# Exploring mutations in a minibinder against riboflavin synthase

The target is riboflavin synthase from Candidatus Enterovibrio luxaltus: MFKGKIQAIGTIENIEKQPNLERHAIIFPDFLSKKMKIDTILAINGVSLTVAKVEQNIIFFDLTNEEALKLTTFSQLNIGYKVNIETTPEFGTLTGRYPLSGIITDVTNVEEIINTEGGQKMWLTAPIEKTEILANKKYIGIDGVSLLIEKIKDGHFSVNLDSDILQQTNIGYRKKEDKVNLEIPDCSDVGDW

The starting design is a 63-residue minibinder: GRGEEDEEEEDEEFQEVIREYQRFEAFLNKQIRMTTNEIQKQRLEKFLRQFRREFEEFAREVR

A model of the two together, with the target as the first chain:
């Protein structure tokens, strides 16, 4: 389980493709790579993945269609992409956080970005089958960042992005029509949070 | 050493961490119950086991 706060940005160094499997090599910052062990579960762009191999600051993940490739942006990423990293949370830091499971509900896209005084407002496409569900949700995850839903309108929903999110996550690099991983947790209803 | 008020404050802080853990554990348990895809359910169950082990290690170290 993840608290929806990104700890660092990594960079895709290499992608080795096979039928039904891709091995992604990701450069981690040193303070995190030192903590990585084979079989540790963490989130990359909001997708829970298991460490397959560690070589210094390069961490490898094996992604299968059924776990990560079919329902996430990973099949579309290229060498050089900046990815959000969250390890499992440090205990004592969870108060006020909106948890994410690391299971992606859908891939959606950025429709509009509006600059605001304190950051940005971002509109995203609501997946057609999820529009009614979103109406009852307090928060969702975008590439592993938990965000409060601001408005829902005409098959879209909006989120507010403060300066920390824009500076510390890959969300600040997004442009109109970019695809992102959306998690709609089963337990993110307004009445639960 | 610290007085009784300091020990009660530290114990209350640890109880808050336990409550945080329990809330997040309940989140994962509910996600597991609601998930119908067996592969995704197995991923969540594996993650829950890791989360529990990490809390047990944390709790042992701060005792």
């Amino acid at each position: 389980m993840f608290k929806g706060k990104i700890q660092a940005i990594g960079t895709i160094e290499n992608i080795e493709k096979q039928p039904n499997l891709e091995r992604h090599a990701i450069i981690f910052p040193d303070f995190l790579s030192k903590k990585m062990k084979i079989d540790t579960i963490l989130a990359i762009n909001g997708v829970s993945l298991t460490v397959a191999k560690v070589e210094q600051n390069i961490i490898f993940f094996d992604l299968t269609n059924e776990e990560a490739l079919k329902l996430t942006t990973f099949s579309q990423l290229n060498i050089g992409y900046k990815v959000n990293i969250e390890t499992t949370p440090e205990f004592g830091t969870l108060t006020g956080r909106y948890p994410l499971s690391g299971i992606i509900t859908d891939v959606t896209n950025v429709e509009e970005i509006i600059n605001t005084e304190g950051g940005q407002k971002m509109w995203l496409t609501a997946p057609i089958e999820k529009t009614e569900i979103l109406a009852n949700k307090k928060y969702i995850g975008i590439d592993g960042v938990s965000l409060l839903i601001e408005k829902i309108k005409d098959g879209h929903f909006s989120v507010n992005l403060d300066s920390d999110i824009l500076q510390q996550t890959n969300i600040g690099y997004r442009k109109k029509e970019d695809k992102v991983n959306l998690e709609i947790p089963d337990c993110s209803d307004v009445g639960d949070w | 050493g610290r007085g009784e008020e300091d020990e009660e404050e530290e114990d209350e802080e640890f109880q808050e961490v336990i409550r945080e853990y329990q809330r997040f554990e309940a989140f994962l348990n509910k996600q597991i119950r609601m998930t119908t895809n067996e592969i995704q359910k197995q991923r969540l169950e594996k993650f829950l086991r890791q989360f529990r082990r990490e809390f047990e290690e944390f709790a042992r170290e701060v005792r």

All structures and binding effects described here are predicted by computation, not measured in a laboratory.

The binder lays two helices across a site made largely of loops. The target offers nonpolar surface at Met1, Phe2, Ile41, Phe91, Pro99 and Ile103, interspersed with backbone groups and hydroxyls that can form hydrogen bonds. Each variant is made from, and compared with, the current lead, which at first is the starting design.

## Variant 1: F58I

Binder Phe58, in helix 2, rests against target Phe91. With isoleucine in its place, computed binding goes down.

Ile58 still reaches Phe91, but a branched chain may cover that ring less well than another aromatic does. Farther away, binder Gln31 loses its hydrogen bonds to the backbone of target Asp186 and Cys187, which could also contribute.

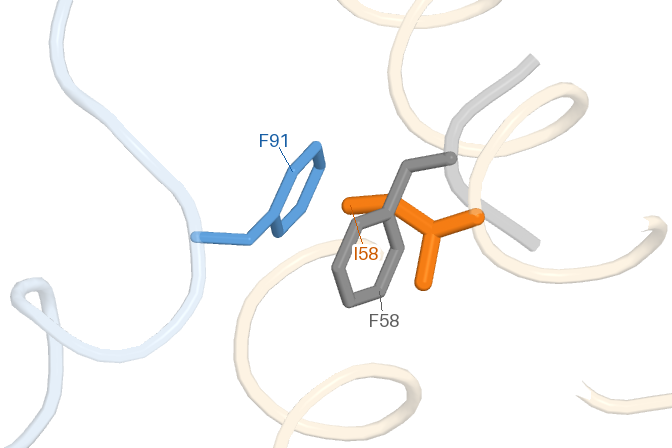
F58I beside target Phe91, with the old binder laid onto the new pose; the old side chain is gray, the new one orange and target residues blue. Each close-up shows one of several predicted models, with close polar atoms joined by dashes; some don't hold up in repeat predictions, and the text doesn't count them.

## Variant 2: F55A

Binder Phe55, a turn earlier in helix 2, also contacts target Phe91. Trimming it to alanine is predicted to destabilize the complex.

The remaining methyl group touches Phe91 but probably buries less of it. Binder Glu20 also loses its hydrogen bonds to the backbone of target Gly92 and Thr95.

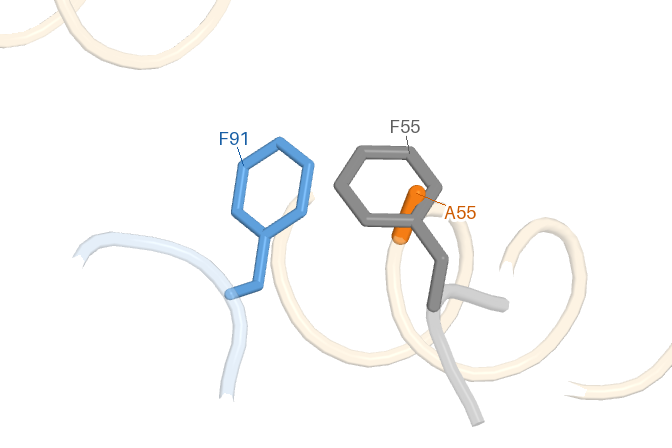
F55A next to target Phe91.

## Variant 3: V17Y

Binder Val17 approaches target Phe91 from helix 1. Tyrosine here leaves computed binding about the same, so valine stays.

Tyr17 contacts both Phe91 and target Gly92, while binder Glu20 loses its packing against target Thr95. The gain and loss may offset each other.

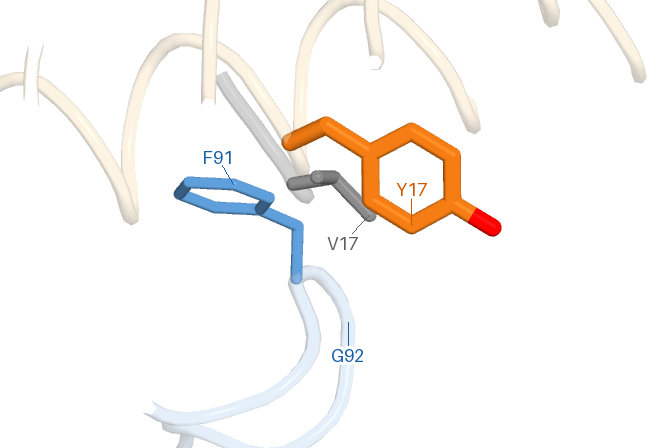
V17Y with target Phe91 and Gly92.

## Variant 4: E20H

Binder Glu20, in helix 1, lies against target Leu94 and hydrogen-bonds to the backbone of Gly92 and Thr95 and to the Thr95 side chain. The histidine variant is far less likely to bind, by the model.

No reliable pose emerges, so its contacts are unknown. A carboxylate can accept several hydrogen bonds from a loop at once, an arrangement that histidine probably cannot reproduce.

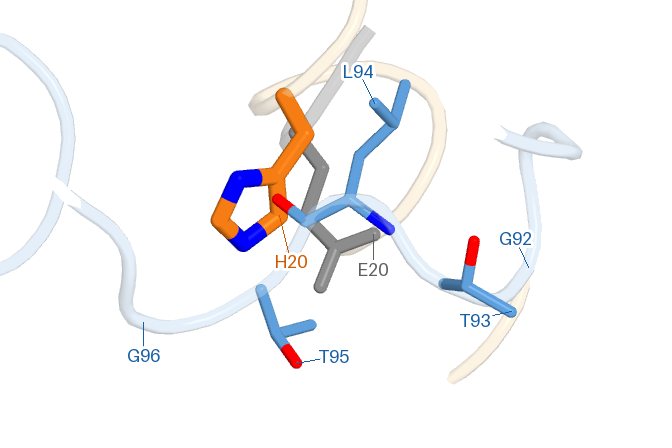
E20H and the target loop from Gly92 to Gly96.

## Variant 5: F24L, L28Q, R43Y, E54I

In helix 1, binder Phe24 touches target Met1, Lys3, Leu94 and Pro99, and binder Leu28 also meets Met1. In helix 2, Arg43 hydrogen-bonds to target Ser48 and Glu67, and Glu54 to target Thr88. Together, the mutations are predicted to impair binding.

Leu24 keeps only Met1 and Pro99, Tyr43 scarcely reaches the target, and Ile54 touches Thr88 without a hydrogen bond. Gln28 gains a bond to the Met1 backbone, apparently too little to compensate. No single mutation can be blamed.

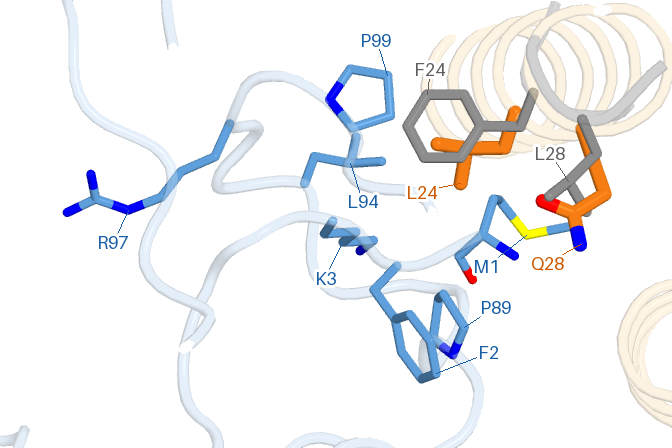
F24L and L28Q among target residues including Met1, Lys3, Leu94 and Pro99.

## Variant 6: Q31F, Q40Y, F51N, F58I

Binder Gln31 hydrogen-bonds to the target backbone at Asp186 and Cys187, as binder Gln40 does at Glu66. Binder Phe51 and Phe58 contact target Phe91, with Phe51 also reaching target Met1. Computed binding falls sharply for this combination.

The model cannot place the binder with confidence. F58I is already unfavorable alone, and removing hydrogen-bonding amides and another aromatic ring may compound the loss.

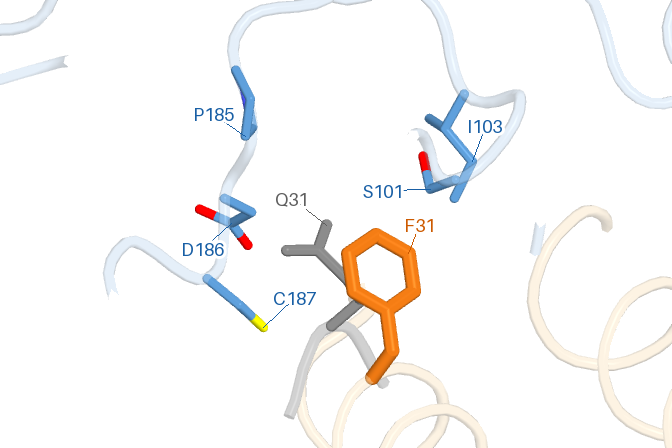
Q31F with target Ser101, Ile103, Pro185, Asp186 and Cys187.

## Variant 7: Q40N

Binder Gln40, early in helix 2, touches target Ile103 as well as bonding to the Glu66 backbone. Shortening it to asparagine is predicted to improve binding, and this variant becomes the current lead.

Asn40 keeps the Ile103 contact but gives up the hydrogen bond. Target Gly92 gains a contact with binder Val17 and loses its bond to binder Glu20. These contacts do not readily explain the gain, though a shorter amide may be easier to hold in place.

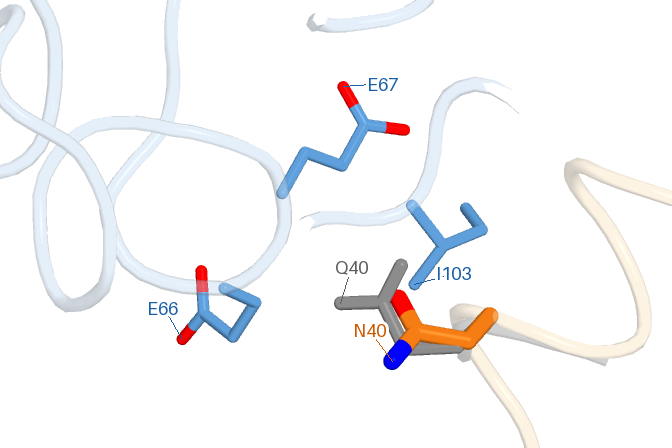
Q40N near target Glu66, Glu67 and Ile103.

## Variant 8: R2Y

Binder Arg2, at the start of helix 1, has no lasting contact with the target. Predicted binding is essentially unchanged with tyrosine, and the mutation is not kept.

Tyr2 is likewise away from the interface, the likely reason it matters little, although binder Glu20 regains its bond to target Gly92.

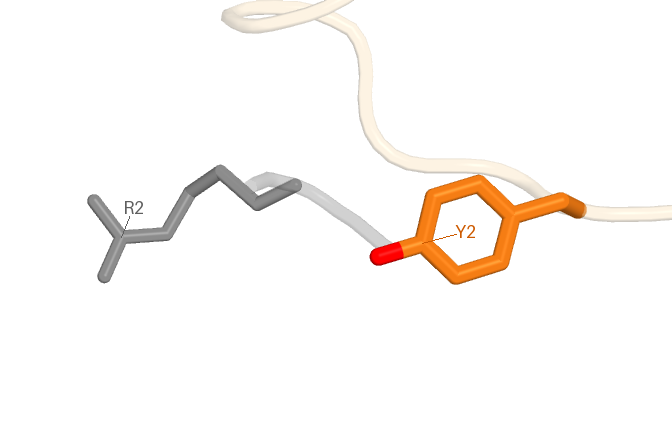
R2Y, with the old binder laid onto the new pose and no target residue close enough to draw.

## Variant 9: E20V, R23L, M34V, F51Y

Binder Glu20 hydrogen-bonds to target Thr95, Arg23 lies against target Trp193, Met34 against target Asp186, and Phe51 against target Met1 and Phe91. This set is predicted to destabilize the complex severely.

Leu23 and Val34 keep their partners, Tyr51 retains only Phe91, and Val20 merely grazes the loop around Thr95. Binder Lys30 also loses its salt bridge to target Asp192. Given E20H, the missing carboxylate is a plausible cause, but it is not isolated here.

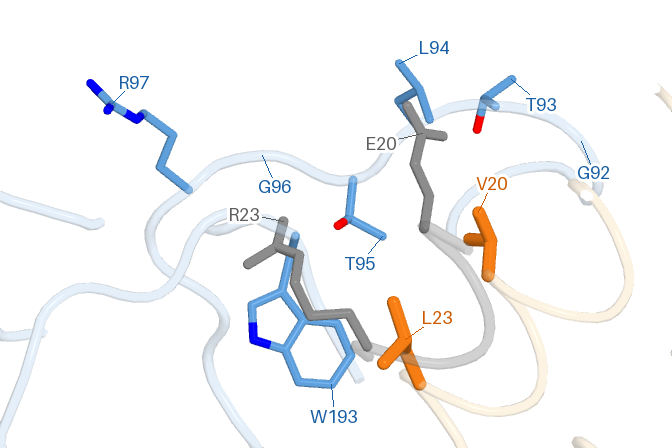
E20V and R23L with target Trp193 and the loop from Gly92 to Arg97.

## Variant 10: E16Q, Q31V, I39Y, F51I

Binder Glu16 brushes target Thr95, and Gln31 bonds to the target backbone at Asp186 and Cys187. Binder Ile39 meets target Glu66, while Phe51 meets target Met1 and Phe91. By the model, the resulting design is much less likely to bind.

There is no dependable pose to interpret. As in variant 6, both the amide at 31 and the ring at 51 are removed, hinting that at least one matters.

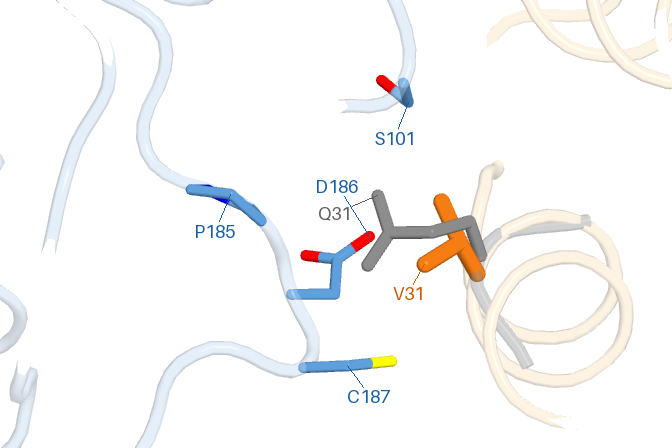
Q31V laid onto the earlier design's pose, near target Ser101, Pro185, Asp186 and Cys187.

## Variant 11: N40A

Binder Asn40 sits against target Ile103 in the current lead. With alanine there, computed binding drops steeply.

Ala40 still touches Ile103, but binder Arg43 loses that contact and binder Phe47 loses target Thr88. New hydrogen bonds appear elsewhere, so the contacts explain the size of the drop poorly. Since asparagine outperforms both glutamine and alanine, length and polarity may both count.

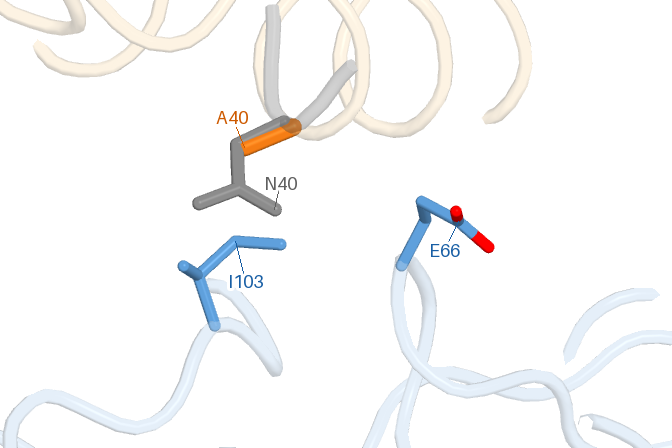
N40A beside target Glu66 and Ile103.

## Variant 12: F24G, R43Q, F47L, F51Y

Binder Phe24 contacts target Met1, Lys3, Leu94, Arg97 and Pro99, while Arg43 bonds to the target backbone at Ser48 and Glu67. Binder Phe47 touches target Met1, Phe2, Ile41 and Thr88, and Phe51 touches target Met1 and Phe91. The combination is predicted to stabilize the complex, and all four mutations join Q40N in the current lead.

Gln43 hydrogen-bonds to the Ser48 backbone and the hydroxyls of target Ser48 and Thr50. Leu47 keeps Phe2 and Ile41, and Tyr51 adds target Pro89. Gly24 makes little contact, while binder Glu20 trades its bond to the target's Thr95 backbone for one to Gly92 and a salt bridge with Lys3.

Removing the ring at 24 may let Glu20 reach Lys3, and glutamine seems well matched to the strand's hydroxyls. The credit belongs to the set, however; F51Y also appears in the unfavorable variant 9.

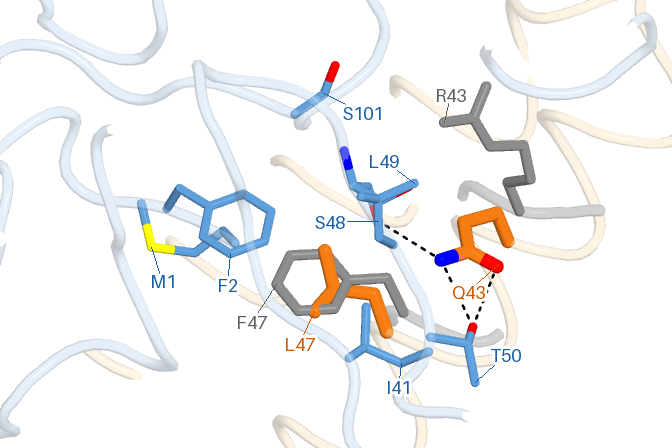
R43Q and F47L with target residues including Phe2, Ile41, Ser48 and Thr50.

## Variant 13: E20L, F27H, L44R, F55R

Binder Glu20 now pairs with target Lys3, and Phe27 covers target Met1 and Pro99 through Ser101. Binder Leu44 and Phe55 contact target Ile103 and Phe91, respectively. These replacements are predicted to impair binding greatly.

The binder adopts a different pose, with Leu20 on Met1 and Pro99 and His27 on target Asp186 and Cys187. Arg44 makes only glancing contact, and Arg55 none that persists. Losing a salt bridge while putting charges against nonpolar patches probably undermines the earlier fit.

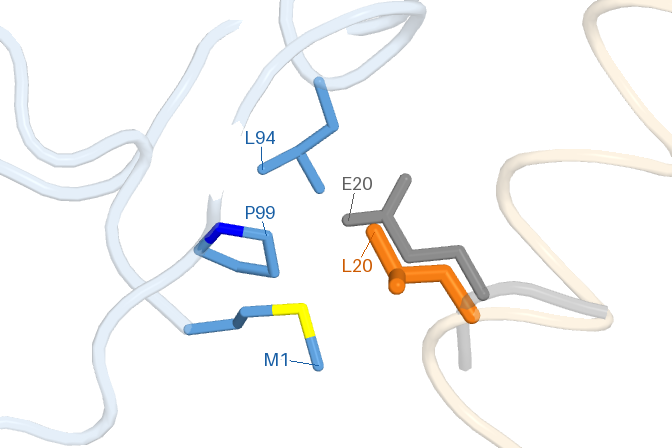
E20L near target Met1, Leu94 and Pro99, with the old binder laid onto the new pose.

## Variant 14: R23K

Binder Arg23, in helix 1, leans on target Trp193. Computed binding holds steady with lysine, so arginine remains.

Lys23 keeps the contact, suggesting that either long, positively charged side chain suits the indole ring.

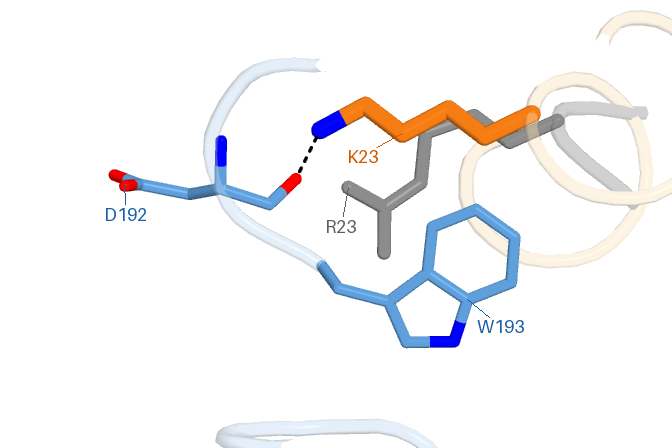
R23K beside target Asp192 and Trp193.

## Variant 15: E54D

Binder Glu54, in helix 2, hydrogen-bonds to target Thr88. Aspartate makes no appreciable difference to predicted binding and is not carried forward.

The shorter side chain loses the bond and only skims target Thr88 and Phe91. That bond may be worth little, or a new contact between binder Tyr21 and Phe91 may compensate.

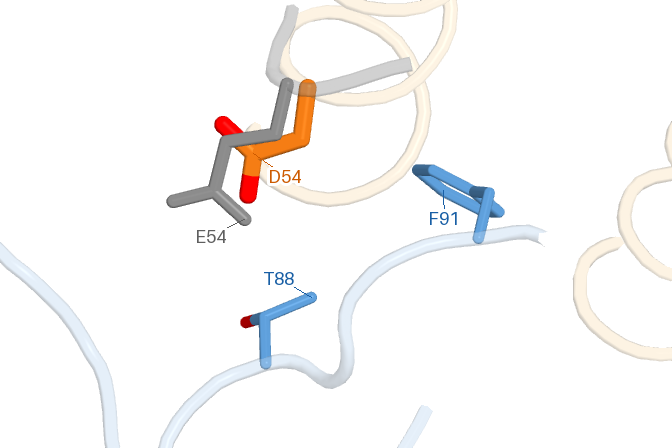
E54D with target Thr88 and Phe91.

## Variant 16: R23A, G24A, L44Y, E54N

Binder Arg23 contacts target Trp193, and Gly24 lightly touches target Met1 and Trp193. Binder Leu44 meets target Ile103, while Glu54 bonds to target Thr88. With all four replaced, computed binding goes down markedly.

Ala24 settles against Met1 and Tyr44 bonds to target Ser101, but Ala23 loses Trp193 and Asn54 loses the Thr88 bond. Binder Gln43 also loses its bond to target Thr50, and binder Tyr51 parts from Met1. Extra bulk at 24 or 44 may disturb neighboring contacts, though the effects cannot be separated.

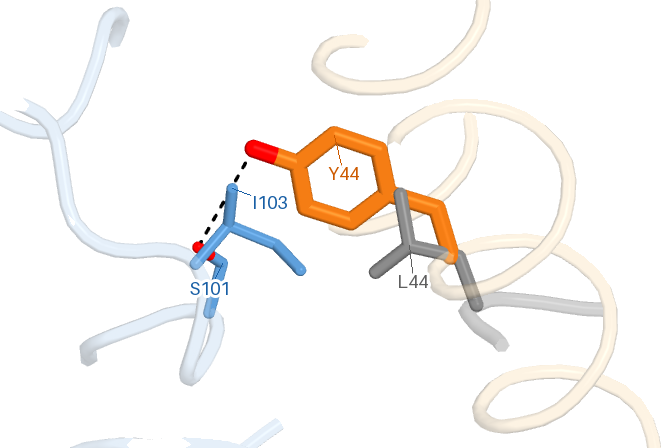
L44Y next to target Ser101 and Ile103.

## Variant 17: E13L

Binder Glu13, in helix 1, makes no consistent target contact. The leucine variant is about as likely to bind, by the model, and the current lead stands.

Leu13 also stays off the target, which probably explains the result. A new salt bridge between binder Lys30 and target Asp189 brings no evident benefit.

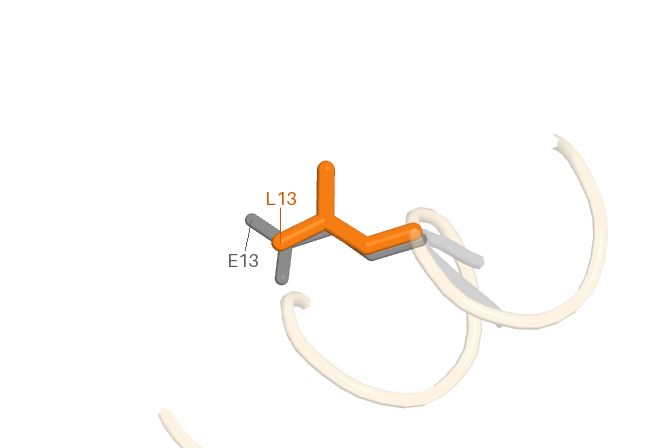
E13L, with no target residue near enough to draw.

## What the predictions favor

The best design overall is variant 12, carrying F24G, Q40N, R43Q, F47L and F51Y: GRGEEDEEEEDEEFQEVIREYQRGEAFLNKQIRMTTNEINKQQLEKLLRQYRREFEEFAREVR

Its interface is modelled with confidence, and it is predicted to bind better than the starting design.

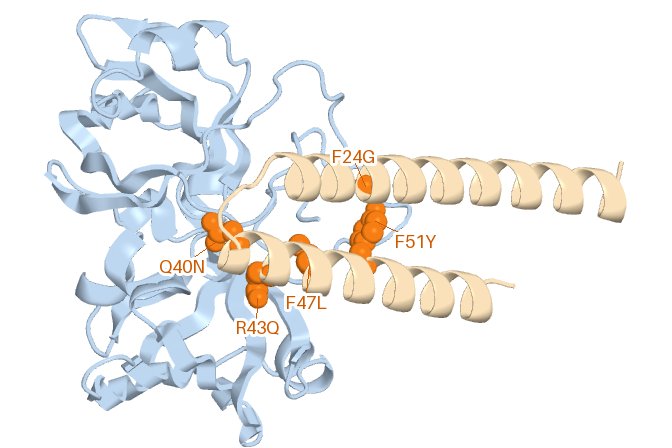
The final complex, with the target pale blue, the binder pale orange and side chains that differ from the start as orange spheres.

The predictions favor surrounding target Phe91 with aromatic rings at binder positions 55 and 58, and probably 51. Nonpolar binder residues cover the other patches: Phe27 at target Met1 and Pro99, Leu44 at target Ile103, and Leu47 at target Phe2 and Ile41.

Among polar binder residues, they favor Glu20 near target Lys3 and Gly92, and Asn40 beside target Ile103. Gln43, facing target Ser48 and Thr50, is supported only in combination with Gly24, Leu47 and Tyr51. Position 23 accepts arginine or lysine, position 54 accepts either acid, and positions 2, 13 and 17 tolerate the mutations tried.

The model argues against replacing Glu20, cutting position 40 down to alanine, or removing the rings around target Phe91. Less certainly, it also disfavors charges at binder positions 44 and 55 and nonpolar replacements for Gln31.